# Nanobody design against bacterial ribosomal protein bL17

Target, large ribosomal subunit protein bL17: MRKRRKTVKLQRDAAHRRSLLANLTCSLIEHGRIRTTLAKAKALRPVAERMVTLGKRGDLHARRQAVAFLRQKDVVKALFEDIAPAAAERVGGYCRIIKLGARQSDSAPMALIEWVDAPVTAEATEVAEVVEA

Starting nanobody, numbered sequentially along its chain: QVQLQESGGGLVQPGGSLRLSCAASGRTFSREQMSWFRQAPGKEREFVAVAAGPGGSTFYADSVQGRFTVSRDDAKNTVYLQMNSLKPEDTAVYYCAIDLDDRGIDDYFYWGQGTQVTVSS

Structure prediction before any mutation:
Amino acid sequence: MRKRRKTVKLQRDAAHRRSLLANLTCSLIEHGRIRTTLAKAKALRPVAERMVTLGKRGDLHARRQAVAFLRQKDVVKALFEDIAPAAAERVGGYCRIIKLGARQSDSAPMALIEWVDAPVTAEATEVAEVVEA
Amino acid sequence: QVQLQESGGGLVQPGGSLRLSCAASGRTFSREQMSWFRQAPGKEREFVAVAAGPGGSTFYADSVQGRFTVSRDDAKNTVYLQMNSLKPEDTAVYYCAIDLDDRGIDDYFYWGQGTQVTVSS
């Protein structure tokens, strides 16, 4: 019974999905590596890589687009000053997904997502996981 | 065509050490993620460690953090797992895996045949 309500909420709430992805991208920028479900990592990857593309452009318009999405100026600063410059010589593929297999407690497929070029500034941070059973 | 061959397994007492090797053949995997998984009797296969491609990024399951070290030698197309302070719960068949994720719809792994590690007095 409960599983349908969670599924319908996720499908119907694009604004919450966008906010979730923005928050996950901020976490990835802040920590360099995050642990989440495989489904979230796959959804996050194109969004995060779009942010790196903005950071590599470096102009004021790109910065305003990044602020409009991420909403955290200190995170955008780190994107433009740390993350994007580390990826300067790379064309696409700015982050990678590492499959970790099922979580022991509920068998959810788990993954890491991390920047390919930027150093990890802290140990992998487990971001709030949404477990779909 | 592509083959992964694990070696270095065996019987060891608690507190002991083993070093596993996985040699890949058929093509070079310098950009791909090389991982170790294990499967204990009656349990699902679980992640142990990964050596991500260039840059040397590594990650470990919580149960092995601080005891196991993964490394790779790209010139030899080989990934290693140094296992220290072994415990009986580390007993499993250990598998080498290479993730061929091409960022598309399908995700592929190459898997080795596994090597048995038994930690017992």

None of these binders has been made or assayed, so all structures and binding effects are computed predictions.

## CDR loops facing the target's strands

Trial 1 makes Gln33Pro in CDR1 and Phe109Gln in CDR3, and predicted affinity rises over the starting design. Gln33 hydrogen-bonds to the backbone of target Ile97 and rests on Ile98, which the proline only grazes. Position 109 gives up its packing on target Lys99.

The gain may come from the accompanying shift in pose. Binder Asp106 now lies against target Leu38 and forms a salt bridge with Lys42, and binder Ile105 makes a backbone hydrogen bond to target Lys99, although binder Arg103 lets go of target Arg45, Glu49 and Cys95. The two changes cannot be judged separately, and together they form the new incumbent, the best design so far.

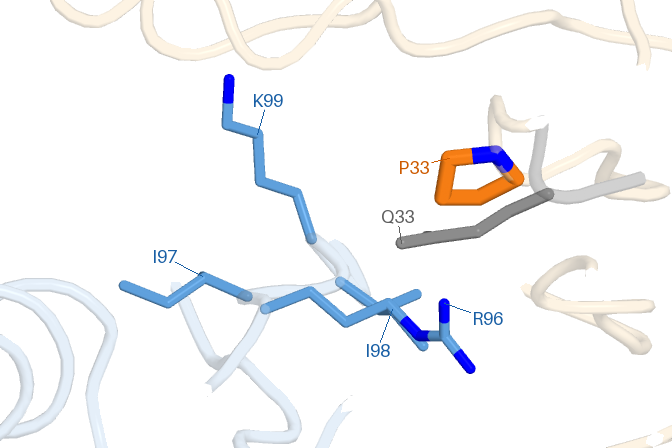
Gln33Pro beside target residues Arg96 to Lys99, with the old side chain gray, the new one orange and the target's residues blue. Dashes in these pictures mark polar contacts in a single prediction; the text follows the consensus of the predictions, so the two can differ.

Trial 2 combines Ala52Glu, Gly56Asp and Phe59Trp in CDR2, and the modelled interface deteriorates sharply. In the incumbent, Ala52 touches target Arg96, Gly56 has no lasting contact, and Phe59 sits against target Arg33, Leu100 and Leu112. The variant cannot be placed reliably on the target. Larger side chains may crowd this surface, but no single change can be blamed.

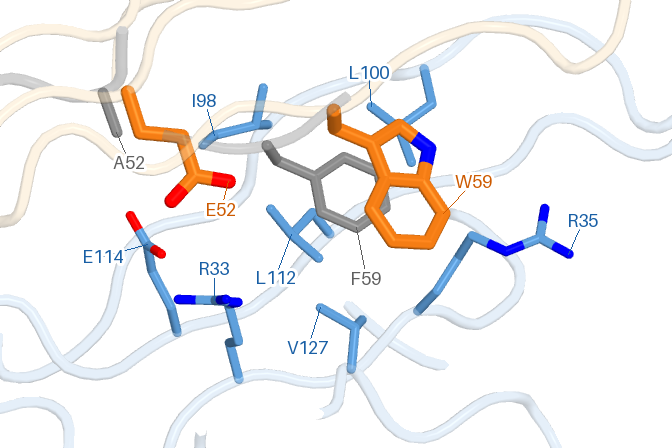
Phe59Trp and Ala52Glu with target Arg33, Arg35, Ile98, Leu100, Leu112 and Glu114.

## The CDR3 aspartates

In trial 3, Asp106His is predicted to impair binding. Histidine loses both the packing on target Leu38 and the salt bridge to Lys42. The pose moves, and the backbone hydrogen bond to target Lys99 passes from binder Ile105 to His106, while Ile105 settles against target Lys42. A small acid probably suits this spot between a leucine and a lysine better than a mostly neutral ring.

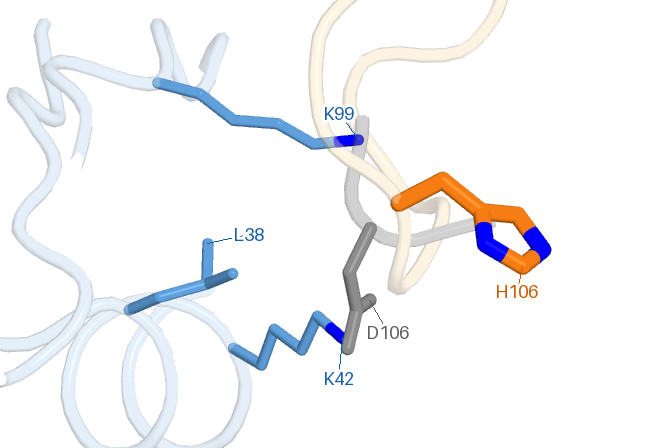
Asp106His with target Leu38, Lys42 and Lys99.

Trial 4 introduces Asp101Trp, and the modelled interaction gets weaker. A salt bridge to target Arg45 is traded for tryptophan packing on target Arg96 and Val116. As the pose shifts, binder Asp106 gains a backbone hydrogen bond to target Lys99 but leaves Leu38, and binder Ala52 leaves target Arg96. The added nonpolar contact apparently does not repay the rearrangement.

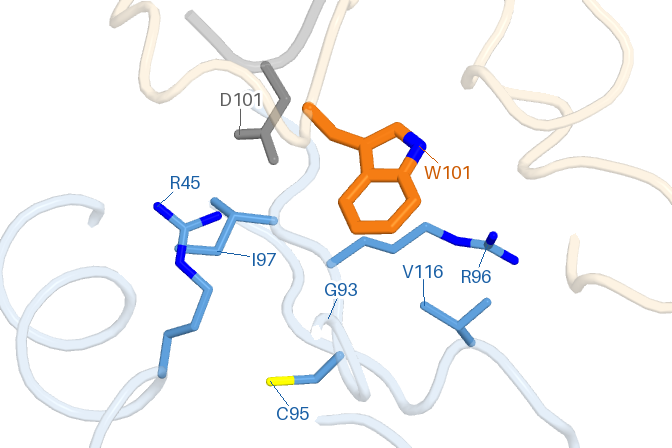
Asp101Trp with target Arg45, Arg96 and Val116.

## Contacts near target Glu114 and Glu49

Trial 5 brings Ala52Ser and Ser57Arg in CDR2 together with Leu100Glu in CDR3, a set predicted to improve binding. Position 52 exchanges its packing on target Arg96 for a hydrogen bond to Glu114. Ser57 hydrogen-bonds to target Arg33 and Glu114, whereas the arginine forms a salt bridge with Glu114 and lies along Ala118 and Arg33, despite sharing the latter's charge. Binder position 100 has no stable contact in either form, and binder Arg103 returns to target Arg45 and Glu49.

Better pairing with target Glu114 is a plausible cause, though no change is tested alone. All three enter the incumbent.

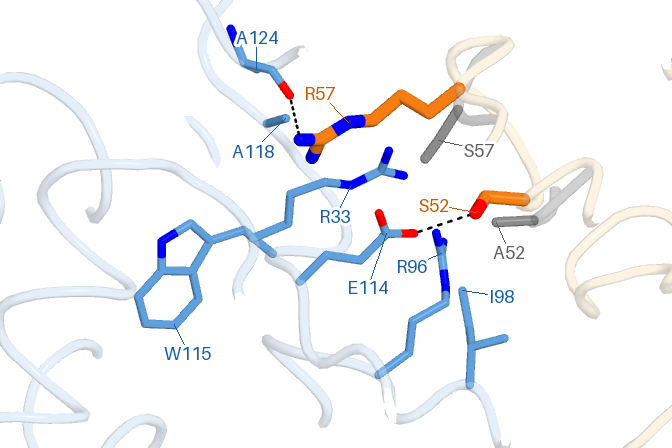
Ser57Arg and Ala52Ser with target Arg33, Arg96, Glu114 and Ala118.

In trial 6, Arg31Tyr in CDR1 and Arg103Tyr in CDR3 are predicted to be harmless, with no clear gain. Neither tyrosine holds on to the target. The loss of Arg103's salt bridge to target Glu49 and its packing on Arg45 may be offset by less repulsion, since binder Arg31 lies near target Arg90 and binder Arg103 near target Arg45. The incumbent stays.

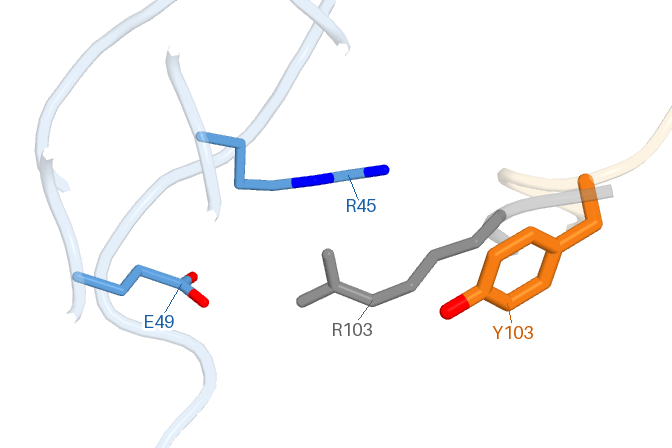
Arg103Tyr with target Arg45 and Glu49.

## The leucine patch and CDR3

With Phe59Pro and Tyr108Ala in trial 7, predicted affinity falls steeply, and no dependable pose emerges. In the incumbent, Phe59 covers target Leu100, Leu112, Val127 and Arg35, while Tyr108 in CDR3 lies on target Lys99 and hydrogen-bonds to its backbone. Removing both rings probably strips away two anchors at once.

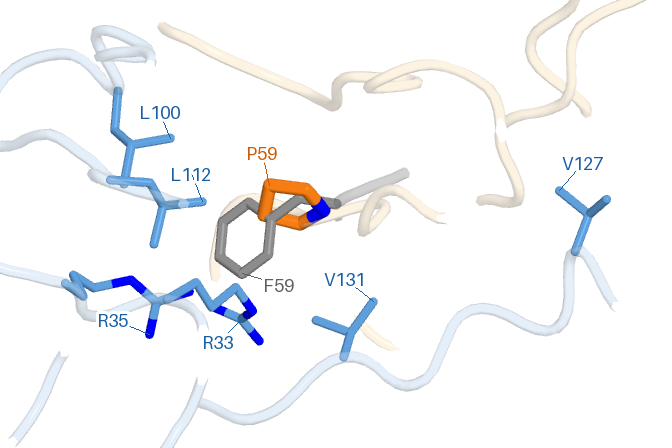
Phe59Pro with target Arg35, Leu100, Leu112 and Val127.

Trial 8 pairs Phe59Glu with Ile105Tyr in CDR3, and the modelled interaction gets much weaker. Glu59 forms salt bridges with target Arg33 and Arg35 and still touches Leu112, but loses Leu100 and Val127. Tyr105 keeps the backbone bond to target Lys99. Binder Tyr60 adds a backbone hydrogen bond to target Arg35, while binder Arg103 parts from target Glu49. Exposed salt bridges seem a poor substitute for covering the leucines, although Tyr105 may share the cost.

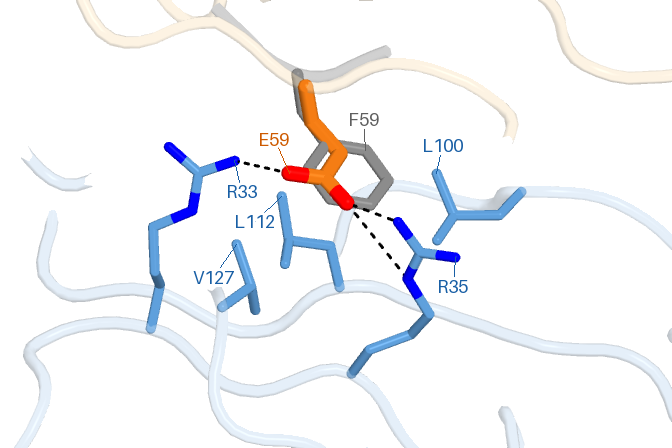
Phe59Glu with target Arg33, Arg35, Leu100, Leu112 and Val127.

Asp101Ser, the only change in trial 9, is predicted to be harmful. Neither Asp101 in this incumbent nor the serine contacts the target consistently, so direct contacts do not explain the result. The pose shifts, separating binder Pro33 from target Ile98, and binder Asp99 and Ile105 from target Lys99. Taken with the tryptophan result, this suggests that Asp101 helps position CDR3, perhaps through its attraction to the basic surface nearby.

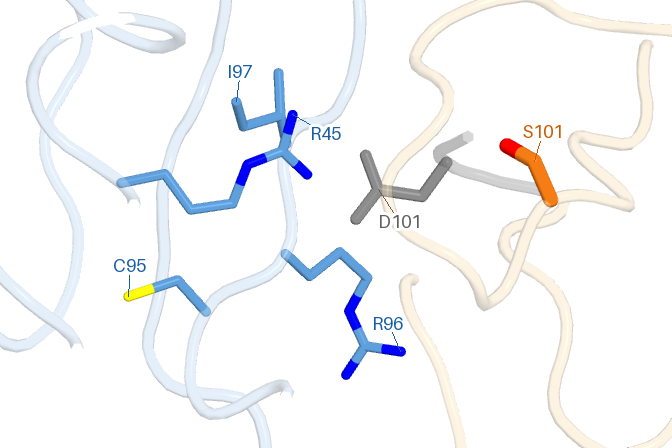
Asp101Ser with target Arg45, Cys95, Arg96 and Ile97.

Trial 10 makes Phe59Val and Ile105Asp, which are predicted to impair binding severely. Of the phenylalanine's target partners, valine reaches only Leu112. Asp105 preserves the backbone bond to target Lys99, but binder Arg103 detaches from target Arg45 and Glu49. Valine is probably too small to span the patch, though its effect cannot be separated from that of Asp105.

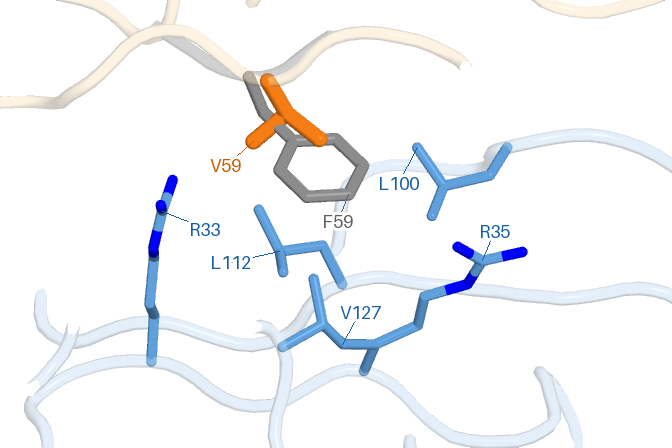
Phe59Val with target Arg35, Leu100, Leu112 and Val127.

## CDR2 beside target Arg96

Trial 11 introduces Gly53Asp alone, and the modelled interface improves. Glycine only brushes target Arg96, whereas aspartate forms a salt bridge with it. Binder Arg57 also moves from beside target Arg33 to near Arg96 and hydrogen-bonds to the backbone of target Val116. The acid likely helps by pairing with the target arginine, and may also ease its repulsion of binder Arg57. Asp53 joins the incumbent.

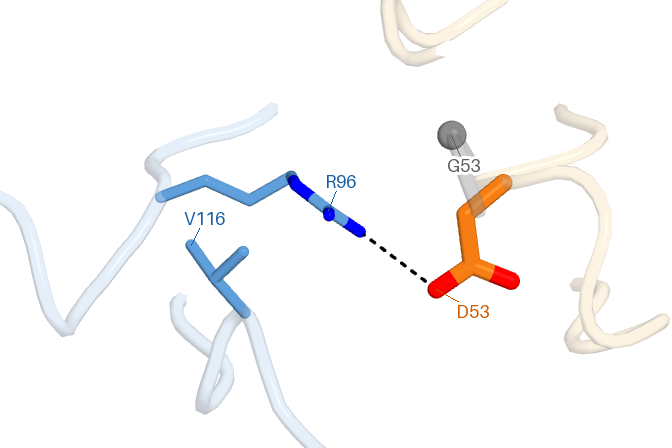
Gly53Asp with target Arg96 and Val116.

Under Asp53Met and Arg57His in trial 12, predicted affinity falls. Methionine rests on target Arg96 and Val116 but cannot form the salt bridge. Histidine touches target Val120 in place of the arginine's hydrogen bonds to the backbone of Trp115 and Val116, and binder Ser52 loses a hydrogen bond to target Arg33. This corner appears to favor polar pairing over packing alone.

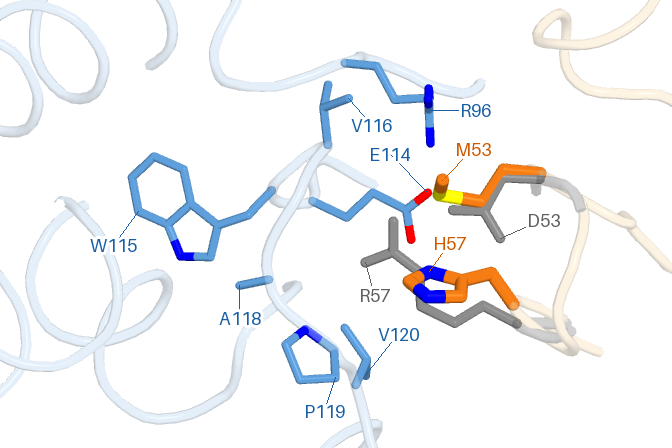
Arg57His and Asp53Met with target Arg96, Trp115, Val116 and Val120.

Trial 13 makes Ser52Thr and Asp53Asn, and the modelled interaction gets weaker. Threonine keeps the hydrogen bond to target Glu114 and adds packing on Ile98, but drops the bond to Arg33. Asparagine makes a backbone hydrogen bond with target Arg96 instead of a salt bridge. It resembles aspartate in shape, so the missing charge is a likely cause, though Thr52 may contribute.

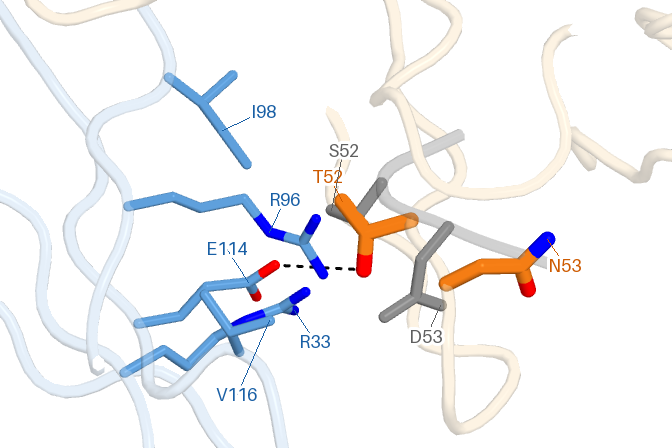
Ser52Thr and Asp53Asn with target Arg33, Arg96, Ile98 and Glu114.

## CDR3 and the CDR2 flank

In trial 14, Thr58Arg in CDR2 and Asp106Tyr in CDR3 are predicted to be harmful. Position 58 keeps its backbone hydrogen bond to target Arg33. Tyrosine abandons target Leu38 and Lys42 and only skims Lys99, while binder Ile105 moves against target Lys42. Binder Ser52 loses its bond to target Arg33, and binder Asp102 loses a salt bridge and a backbone hydrogen bond to target Arg45. As with histidine, a ring at 106 seems a poor replacement for the acid.

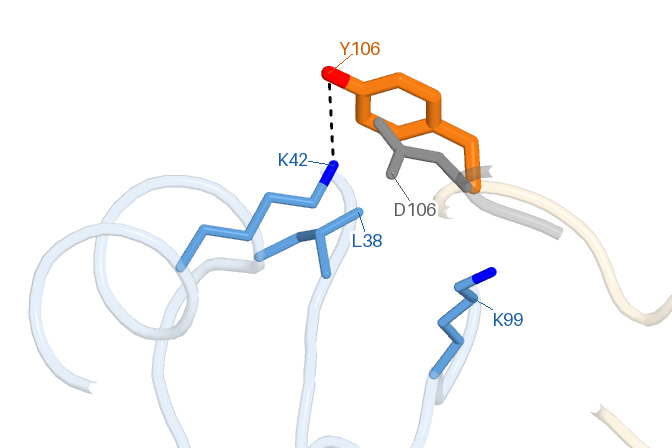
Asp106Tyr with target Leu38, Lys42 and Lys99.

Trial 15 combines Asp106Glu and Tyr108Phe, and the modelled interface deteriorates. Glutamate retains the salt bridge to target Lys42 and adds a backbone hydrogen bond to Lys99, but leaves Leu38. Phenylalanine still lies on target Lys99 yet lacks the hydroxyl that bonds to its backbone. Binder Asp102 also loses hydrogen bonds with target Arg45 and Ile97. The length of the acid, the hydroxyl or both may matter.

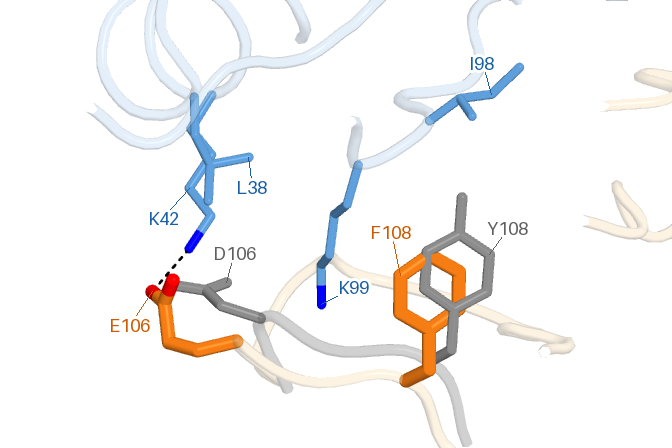
Asp106Glu and Tyr108Phe with target Leu38, Lys42, Ile98 and Lys99.

With Phe59Ile and Asp99Arg in trial 16, predicted affinity falls. Phe59 here spans target Arg35, Leu100, Leu112 and Val130, whereas isoleucine meets only Arg33 and Leu112. In CDR3, Arg99 forfeits the salt bridge to target Lys99. It hydrogen-bonds to the backbone of target Ile97 and rests on Ile98, but sits near the like charge of Arg45, and binder Asp102 loses its hold on target Arg45 and Ile97. New salt bridges from binder Arg31 to target Asp117 and from binder Asp101 to target Arg96 apparently do not compensate.

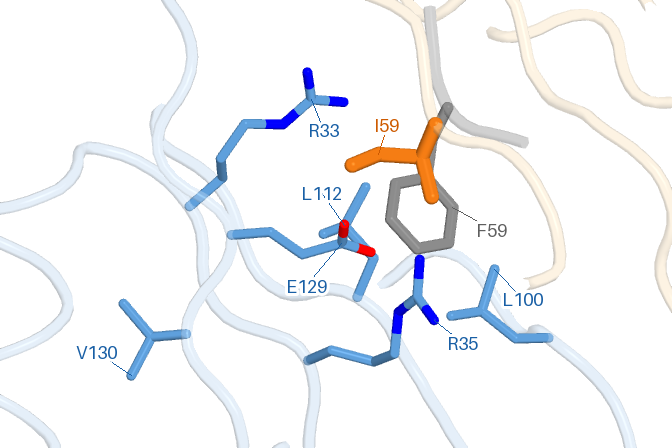
Phe59Ile with target Arg33, Arg35, Leu100, Leu112 and Val130.

## The resulting complex

The best design is the incumbent from trial 11, carrying Gln33Pro, Ala52Ser, Gly53Asp, Ser57Arg, Leu100Glu and Phe109Gln. Its predicted binding is far stronger than the starting design's, and its interface is modelled with confidence.

Final sequence: QVQLQESGGGLVQPGGSLRLSCAASGRTFSREPMSWFRQAPGKEREFVAVASDPGGRTFYADSVQGRFTVSRDDAKNTVYLQMNSLKPEDTAVYYCAIDEDDRGIDDYQYWGQGTQVTVSS

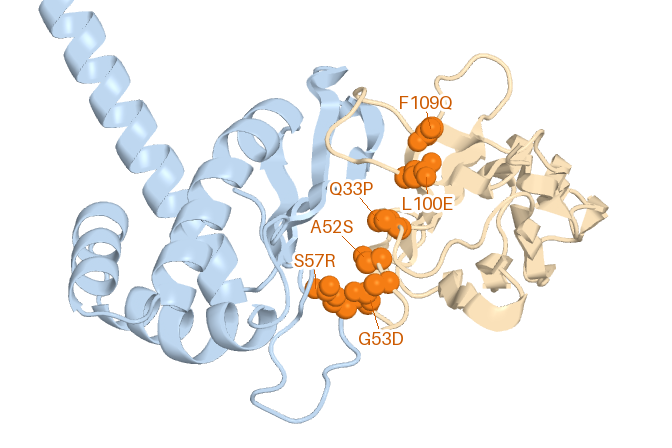
The whole final complex, with the target pale blue, the binder pale orange and side chains that differ from the start as orange spheres.

## What bL17 wants from a binder

The predictions favor a nonpolar core surrounded by well-placed acids. Binder Phe59 and framework Phe47 cover target Leu100, with Phe59 extending over Leu112, and binder Pro33 and Val50 rest on target Ile98. Every design that replaces Phe59 fares worse, although each also carries other changes.

Aspartate is favored at binder position 53 for target Arg96, at 106 for target Lys42 and Leu38, and at 101, where its role may be indirect. Binder Asp99 and Asp102 add salt bridges to target Lys99 and Arg45. The best model also uses a small hydroxyl side chain at binder 52 for target Arg33 and Glu114, arginine at 57 to reach the backbone of target Trp115 and Val116, and tyrosine at 108 to pack on target Lys99 and bond to its backbone. Binder Arg31 and Arg103 appear replaceable, at least as a pair.

The predictions argue against shrinking or charging position 59, loading CDR2 with several larger side chains at once, and exchanging the aspartates at 53, 101 or 106 for neutral residues, even when the replacement makes new contacts.